A proline, flanked by a histidine and a leucine, marked one strand of the site on this target, the N-terminal domain of an ATP synthase F1 delta/epsilon subunit from Eubacteriales. The binder was a nanobody. Every structure and binding outcome described here came from computation, and none was measured.

The target sequence was: MNRFTLSVLAANHPLYVGECLSLVVPTPQGRYGILAHHSNMLAAVVPGRLEFTLPDGSKRTAVVSKGIIKIESNEVLLLVDAVEASETQETLQ

The starting nanobody was: QVQLQESGGGLVQAGGSLRLSCAASGSTSSILANGWYRQAPGKQRELLASILSYGSTNYADSVKDRFTISRDNAKNTVYLQINSLKPEDTAVYYCNSIRRRGRYIPDRYWGQGTQVTVSS

This is the structural model for those sequences.
């Protein structure tokens, strides 16, 4: 199963460090999707809603402030100033 | 400015258990998360378990129910209890620490690793 390591960190609250199947982040160019083995990237994150899917199929969402995303060596690091709301959405429970 | 030292590895029979320790020294304030990883020969390093600064934990599917991460804040030490070990768990085990200061890319600190070898 194709997975990557995701770290979602905020100055006021670290959100998640673990395996991840997919991530959608708000960028200046729109919502941007990330899967495993993505090429190297360093880009801005704009305020908005992010979503990521955990290995068990559940989906988490969070409303984040501005930040950056860095992808390297199948590791995704998402750094935001704040996480204002988050929740877990189950797909089959 | 954080130094990490792993210990507790070694040779163990299949079905056995080990407790890995990761002692931190230096500037340990503002630690956001700790994690344990492993790397077997010829494979990519993989995340096994994580613990956030406020205690929330997460595990890779491959090791959940067998591995437990915990933290002793008074000793600045993170543990990985690894039970029901199998030959495929043979690897070098690394701990890390993620520390954020302000809005900059966080500092990631890694230990040198401890070898775990599981004989069949």
């Amino acid at each position: 199963m194709n997975r990557f390591t995701l770290s979602v960190l905020a100055a006021n609250h670290p959100l998640y460090v673990g395996e991840c199947l997919s991530l959608v982040v708000p960028t200046p160019q729109g919502r941007y999707g990330i899967l495993a083995h993505h090429s190297n990237m360093l880009a801005a994150v704009v305020p908005g809603r992010l979503e990521f899917t955990l290995p068990d199929g559940s989906k988490r969402t969070a409303v984040v402030s501005k930040g950056i995303i860095k992808i390297e060596s199948n590791e995704v690091l998402l750094l935001v100033d704040a996480v204002e709301a988050s929740e877990t959405q189950e797909t089959l429970q | 400015q954080v130094q990490l030292q792993e210990s507790g590895g070694g040779l163990v029979q299949a079905g056995g258990s080990l407790r890995l320790s990761c002692a931190a020294s230096g500037s340990t304030s503002s630690i956001l998360a700790n994690g344990w990883y492993r790397q077997a020969p010829g494979k990519q390093r993989e995340l096994l378990a994580s613990i956030l600064s406020y205690g929330s934990t997460n595990y890779a599917d491959s090791v959940k129910d067998r591995f437990t991460i915990s933290r002793d804040n008074a000793k600045n030490t993170v543990y990985l209890q690894i039970n029901s070990l199998k030959p495929e768990d043979t690897a070098v085990y690394y701990c890390n620490s993620i520390r954020r200061r302000g809005r900059y890319i966080p500092d990631r600190y890694w230990g040198q690793g401890t070898q775990v070898t599981v004989s069949s």

Numbering runs sequentially along each chain, with no antibody scheme applied. That proline was target P14, and the nanobody's CDR1 and CDR2 loops met it, with CDR2 continuing along the strand to V17. CDR3 covered the target's L9, I68, L77 and L79, while the framework reached V17, G18 and several charged residues. Mutations always refer to the binder, and each variant was built on the baseline, the best design up to that point.

The first variant was N58S, in CDR2, where the asparagine had rested against target Y16. The binder bearing N58S was predicted to engage the target far less tightly than the baseline did. No reliable pose emerged, so its contacts could not be read. Serine is shorter and lacks the flat amide, and it may have failed to reach the tyrosine ring.

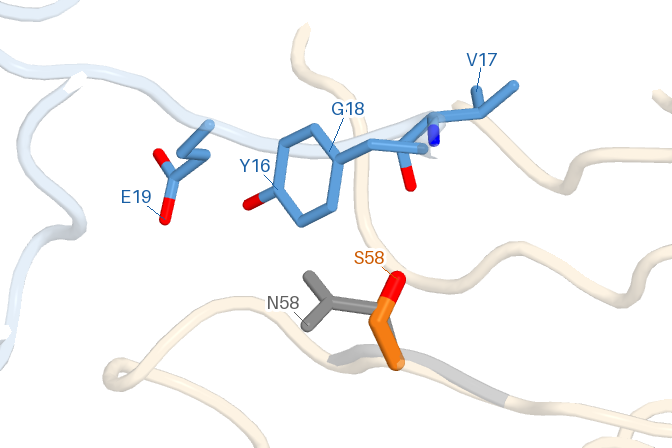
N58S laid onto the earlier design's pose near target Y16, V17, G18 and E19, with the old side chain gray, the new one orange and target residues blue. In every panel, a dashed line is a polar contact in that particular model; some don't hold up in repeat predictions, and the text doesn't count them.

P106V altered a CDR3 proline that lay on target L9, L77 and L79. In terms of predicted binding, it was an improvement, and it became the baseline. Valine kept L77 and L79 but let go of L9, so broader contact did not explain the gain. Removing proline's ring may have freed the backbone to settle better on this leucine patch.

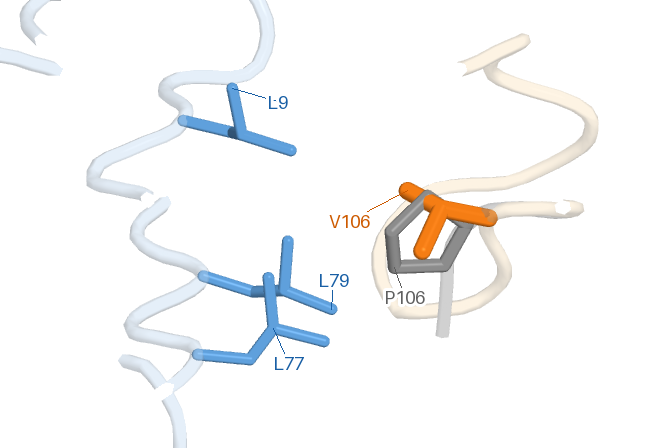
P106V with target L9, L77 and L79.

S50E changed a CDR2 serine that touched target V17 and hydrogen-bonded to its backbone. The S50E form was predicted to grip the target far less tightly, and it was set aside. The model could not place this binder with any certainty. A long, charged glutamate probably had neither room nor a charge partner so close to the strand.

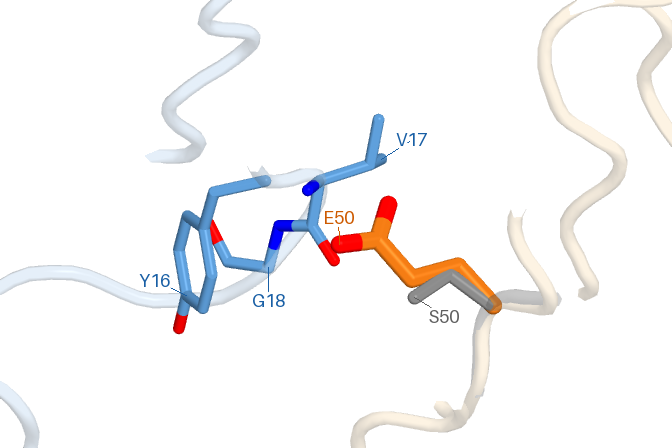
S50E laid onto the earlier design's pose, with target Y16, V17 and G18.

R108K exchanged one positive residue for another in CDR3, where arginine had hydrogen-bonded to target S7. For the binder carrying R108K, the modelled association was favored over the baseline, and the mutation was carried forward alongside P106V. Lysine formed a salt bridge with target E75 in place of the S7 bond. The charge was unchanged, so the benefit plausibly came from positioning it beside an acidic partner.

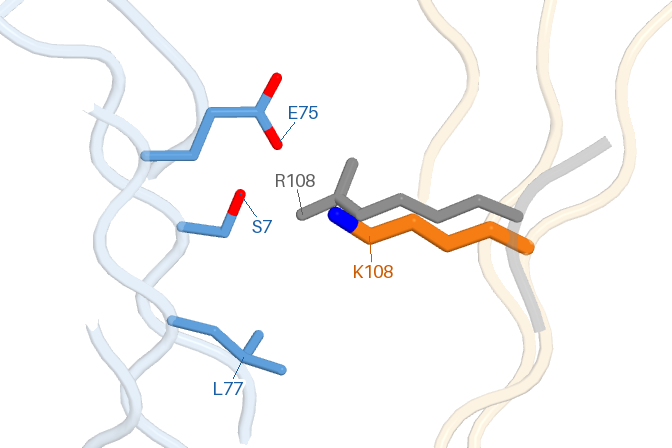
R108K with target S7, E75 and L77.

V106A trimmed the CDR3 valine, which in the new baseline touched only target L79. In this binder, V106A did not appreciably alter predicted binding, and valine stayed. Alanine still reached L79. Elsewhere, binder R100 gained a hydrogen bond to the target L9 backbone, and binder N58 lost one to Y16. The tie suggested that bulk at 106 mattered little, in keeping with the earlier gain having come from removing proline.

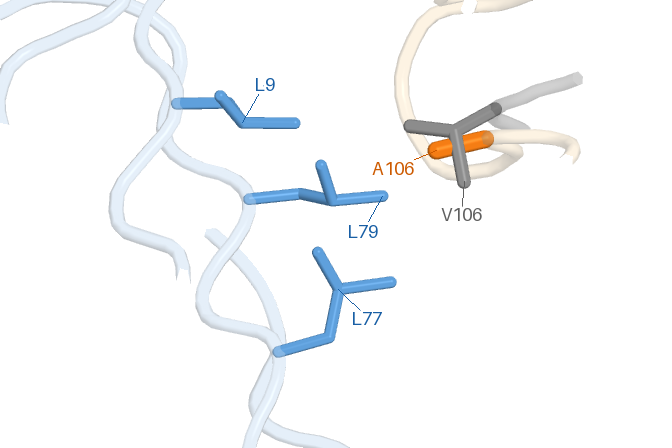
V106A with target L9, L77 and L79.

R103E/V106I paired two CDR3 mutations. R103 had formed a salt bridge with target D81 while lying near the like-charged K66, and V106 had touched L79. With R103E/V106I, predicted binding came out weaker than for the baseline. Isoleucine spread over L9, L77 and L79, and binder Y104 shifted from I68 to L79. Glutamate now placed a negative charge near D81. That repulsion was a likely cost, although the two mutations were not tested separately.

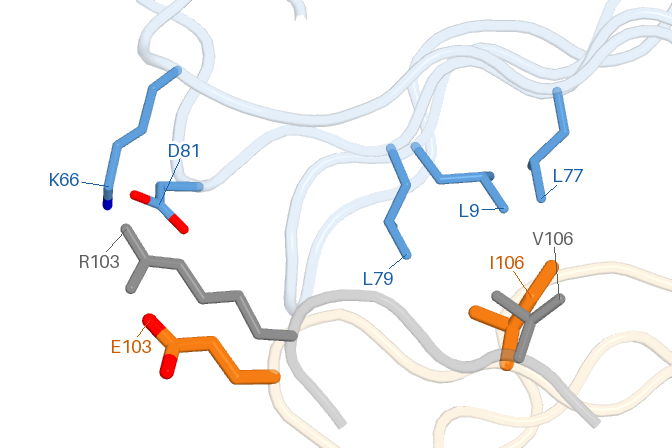
R103E/V106I with target L9, K66, L77, L79 and D81.

L52Y/Y104P involved two loops. In CDR2, L52 had nestled against target P14, L15 and V17, and in CDR3, Y104 had covered G67 and I68. The binder bearing this pair was predicted to engage the target far less tightly, and it adopted a different pose. Y52 now lay on K66, G67, I68, L79 and V80 and hydrogen-bonded to D81, while P104 made no lasting contact. A crowded position 52, a stiffened CDR3 or both could have displaced the original arrangement.

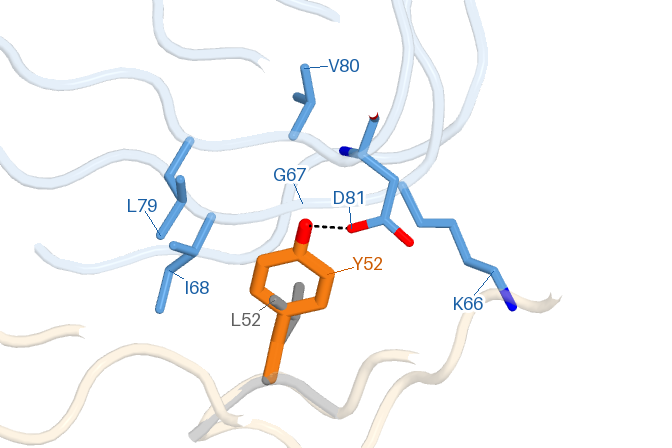
L52Y, with the old binder laid onto the new pose, beside target K66, G67, I68, L79, V80 and D81.

L52I replaced the same leucine, on target P14, L15 and V17, with its isomer. In terms of predicted binding, this was a large step backward. Isoleucine kept P14 and V17 but lost L15. Binder N58 also lost its hydrogen bond to Y16, and binder Y104 picked up L79. These modest changes did not fully explain so large a drop. Isoleucine branches closer to the backbone, which suggested that this spot was sensitive to shape as well as hydrophobicity.

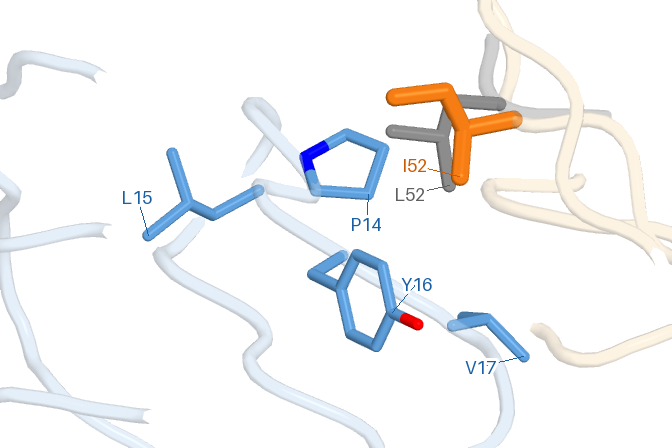
L52I with target P14, L15, Y16 and V17.

L32V/N58G shortened a CDR1 leucine that touched target L9 and P14, and removed the CDR2 asparagine that both contacted and hydrogen-bonded to Y16. This form was predicted to grip the target far less tightly. Valine retained L9 and P14 and added N12, and binder R100 reached L79, but glycine had no persistent partner. Given the result for N58S, losing the asparagine was the likelier cause, though L32V was never assessed alone.

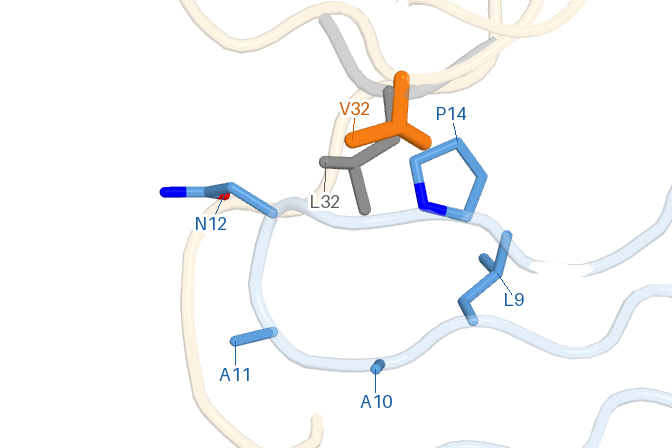
L32V with target L9, A10, A11, N12 and P14.

R100F/G102A changed two CDR3 residues. R100 had leaned on target A11 and hydrogen-bonded to the V80 backbone, whereas G102 had no stable contact. For the binder carrying both, the predicted association was favored over the baseline, and the pair joined P106V and R108K. Phenylalanine kept A11 without the hydrogen bond, and A102 stayed clear of the target. A nonpolar side chain may have suited A11 better, or alanine may have steadied the loop, so neither could be given the credit. In this new baseline, binder Y104 also lay more broadly across the target.

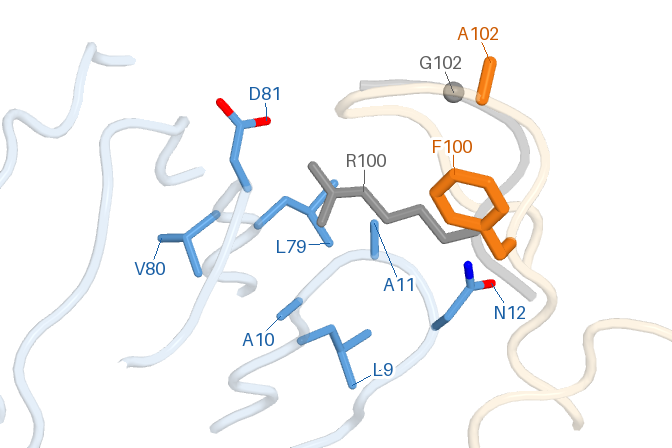
R100F/G102A with target L9, A10, A11, N12, L79, V80 and D81.

Y54F removed the hydroxyl from a CDR2 tyrosine that covered target H13 and P14 and hydrogen-bonded to H13 and the N12 backbone. In this binder, Y54F left predicted binding about the same, and the baseline stood. Phenylalanine kept only H13. Binder I98 gained contact with L9, while binder L32 lost N12. The hydrogen bonds apparently added little, perhaps because water could satisfy the same groups.

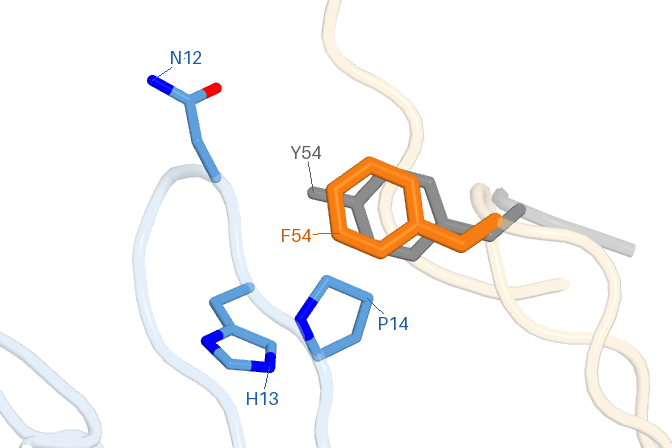
Y54F with target N12, H13 and P14.

F100W enlarged the CDR3 ring that rested on target A11. With F100W, predicted binding came out about equal to the baseline, and phenylalanine was retained. Tryptophan touched A10 as well as A11. The position evidently had room to spare, but the extra surface brought no clear benefit.

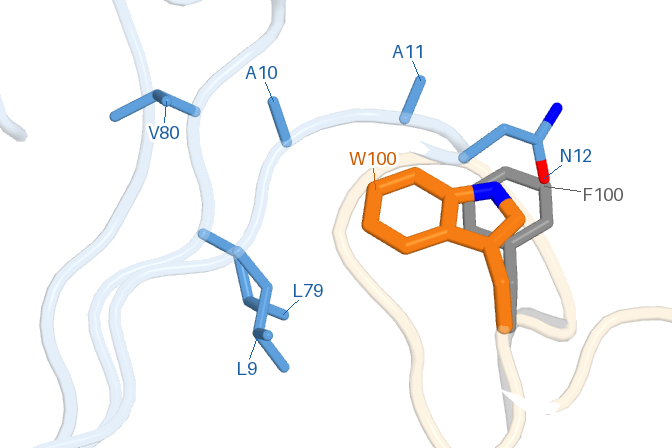
F100W with target L9, A10, A11, N12, L79 and V80.

Y54F/F100L combined loss of the hydroxyl beside target N12, H13 and P14 with loss of the aromatic ring on A11. The binder bearing both was predicted to engage the target about as tightly as the baseline, which stayed in place. F54 lay on N12 and P14, and L100 kept A11. Again binder I98 gained L9 and binder L32 lost N12. Nonpolar contact seemed sufficient at both positions.

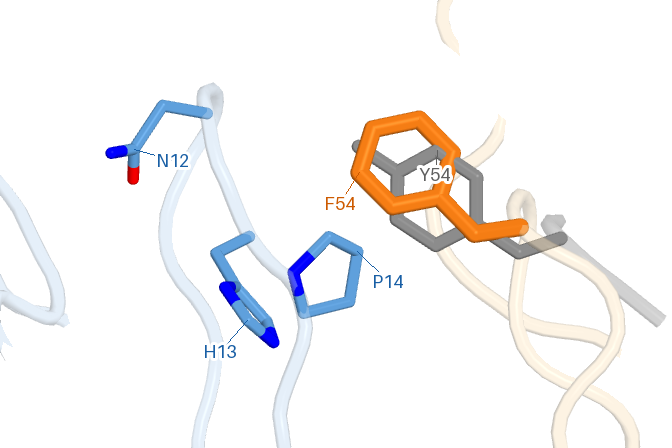
Y54F with target N12, H13 and P14.

R103P removed the CDR3 arginine that paired with target D81 and sat near K66. In terms of predicted binding, it was neither a gain nor a loss, and it was not adopted. Proline made no consistent contact, but binder F100 reached N12 and binder Y104 gained a hydrogen bond to K66. The salt bridge was thus dispensable, possibly because repulsion from K66 had offset it. If glutamate had harmed the earlier double variant, its negative charge was a likelier reason than the missing arginine.

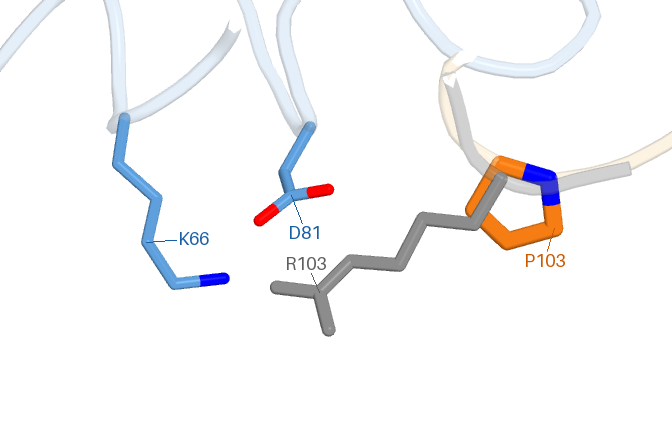
R103P with target K66 and D81.

Y104A cut back a CDR3 tyrosine that now spanned target G67, I68, V80 and D81, with hydrogen bonds to D81 and the K66 backbone. The Y104A form was predicted to grip the target less tightly. Alanine only grazed I68 and L79, and added contact between binder R103 and D81 did not make up the difference. The loss could have reflected the missing bulk, the missing hydrogen bonds or both.

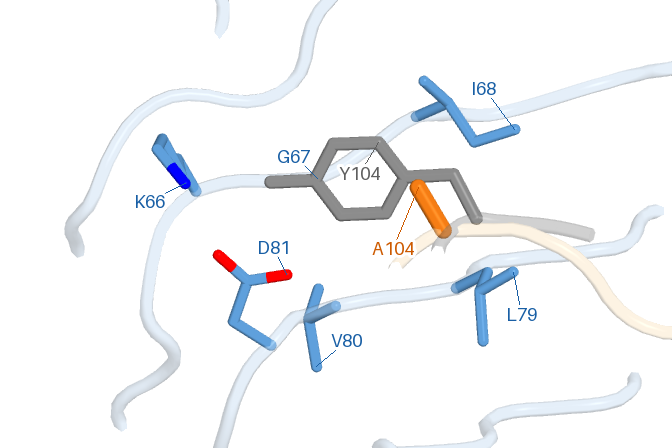
Y104A with target K66, G67, I68, L79, V80 and D81.

Y104L put an aliphatic side chain in place of that tyrosine, again beside target K66 to I68, V80 and D81. For this binder, the predicted association was on par with the baseline, and tyrosine remained. Leucine covered G67, L79 and V80 without the hydrogen bonds. Elsewhere, binder R45 formed a salt bridge with E75, F100 reached N12 and V106 reached L9. Read beside alanine, this suggested that hydrophobic bulk mattered most at 104, although the added contacts may have helped.

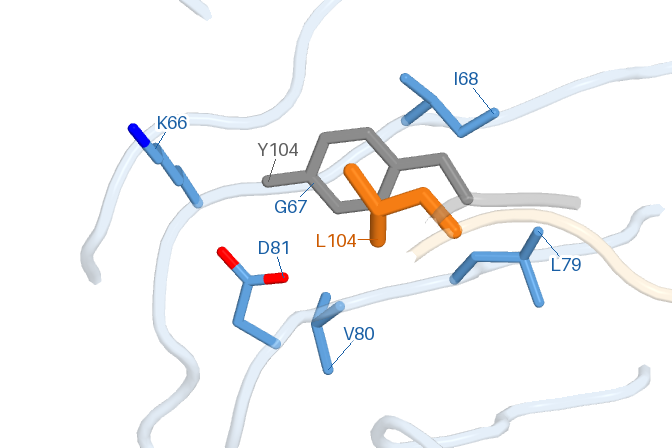
Y104L with target K66, G67, I68, L79, V80 and D81.

F100L, now on its own, replaced the phenylalanine on target A11. In this binder, the mutation did not noticeably alter predicted binding, and the baseline was unchanged. Leucine held A11, while binder I98 gained L9 and binder L32 lost N12. With leucine, phenylalanine and tryptophan performing alike, position 100 appeared to need no particular shape.

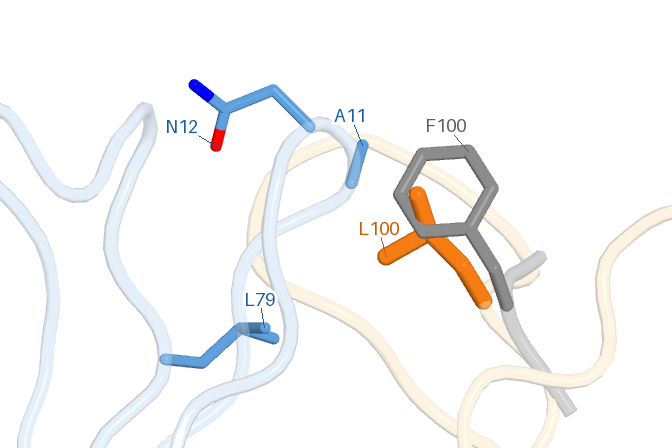
F100L with target A11, N12 and L79.

S50G removed the side chain of the CDR2 serine that touched target V17 and hydrogen-bonded to its backbone. With S50G, predicted binding came out weaker than for the baseline. Glycine scarcely brushed V17, and the hydrogen bond was gone. Binder F100 spread onto L9, A10 and L79, while binder L32 lost N12. Together with S50E, this suggested a snug spot where glutamate was too much and glycine too little.

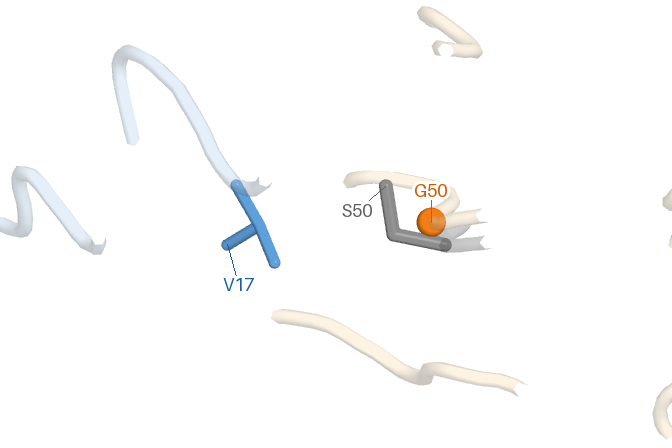
S50G with target V17.

The best design overall carried R100F/G102A/P106V/R108K, all in CDR3. It was predicted to bind far better than the starting nanobody, and its interface was modelled with confidence.

Its sequence was: QVQLQESGGGLVQAGGSLRLSCAASGSTSSILANGWYRQAPGKQRELLASILSYGSTNYADSVKDRFTISRDNAKNTVYLQINSLKPEDTAVYYCNSIRFRARYIVDKYWGQGTQVTVSS

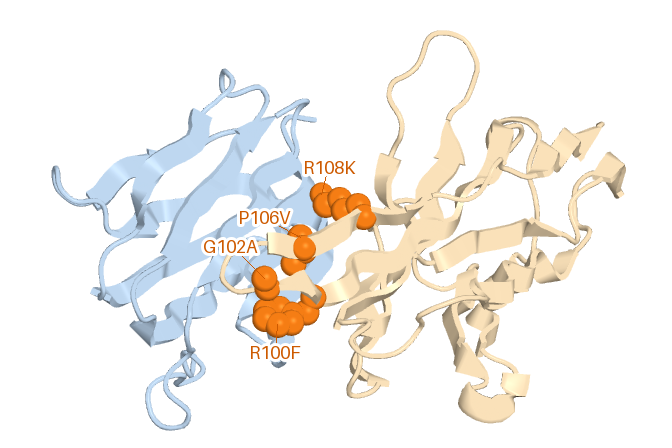
The whole final complex, with the target pale blue, the binder pale orange and the side chains that differ from the start as orange spheres.

The predictions favored a close, conserved fit between CDR2 and the target strand from P14 to V17. That meant a small hydrogen-bonding serine at binder position 50, leucine at 52 and asparagine at 58, against Y16. Position 54 accepted either tyrosine or phenylalanine. Binder L32 and L47 flanked this patch, but their individual importance was not established.

In CDR3, the predictions favored a sizable hydrophobic residue at 104, near target G67 and V80, valine or alanine at 106 on L79, and lysine at 108 facing E75. A nonpolar residue at 100, on A11, was favored together with alanine at 102, while arginine at 103 was optional. The changes to avoid were glutamate or glycine at 50, isoleucine at 52, a shorter residue at 58, alanine at 104, proline at 106 and, less certainly, a negative charge at 103 beside target D81.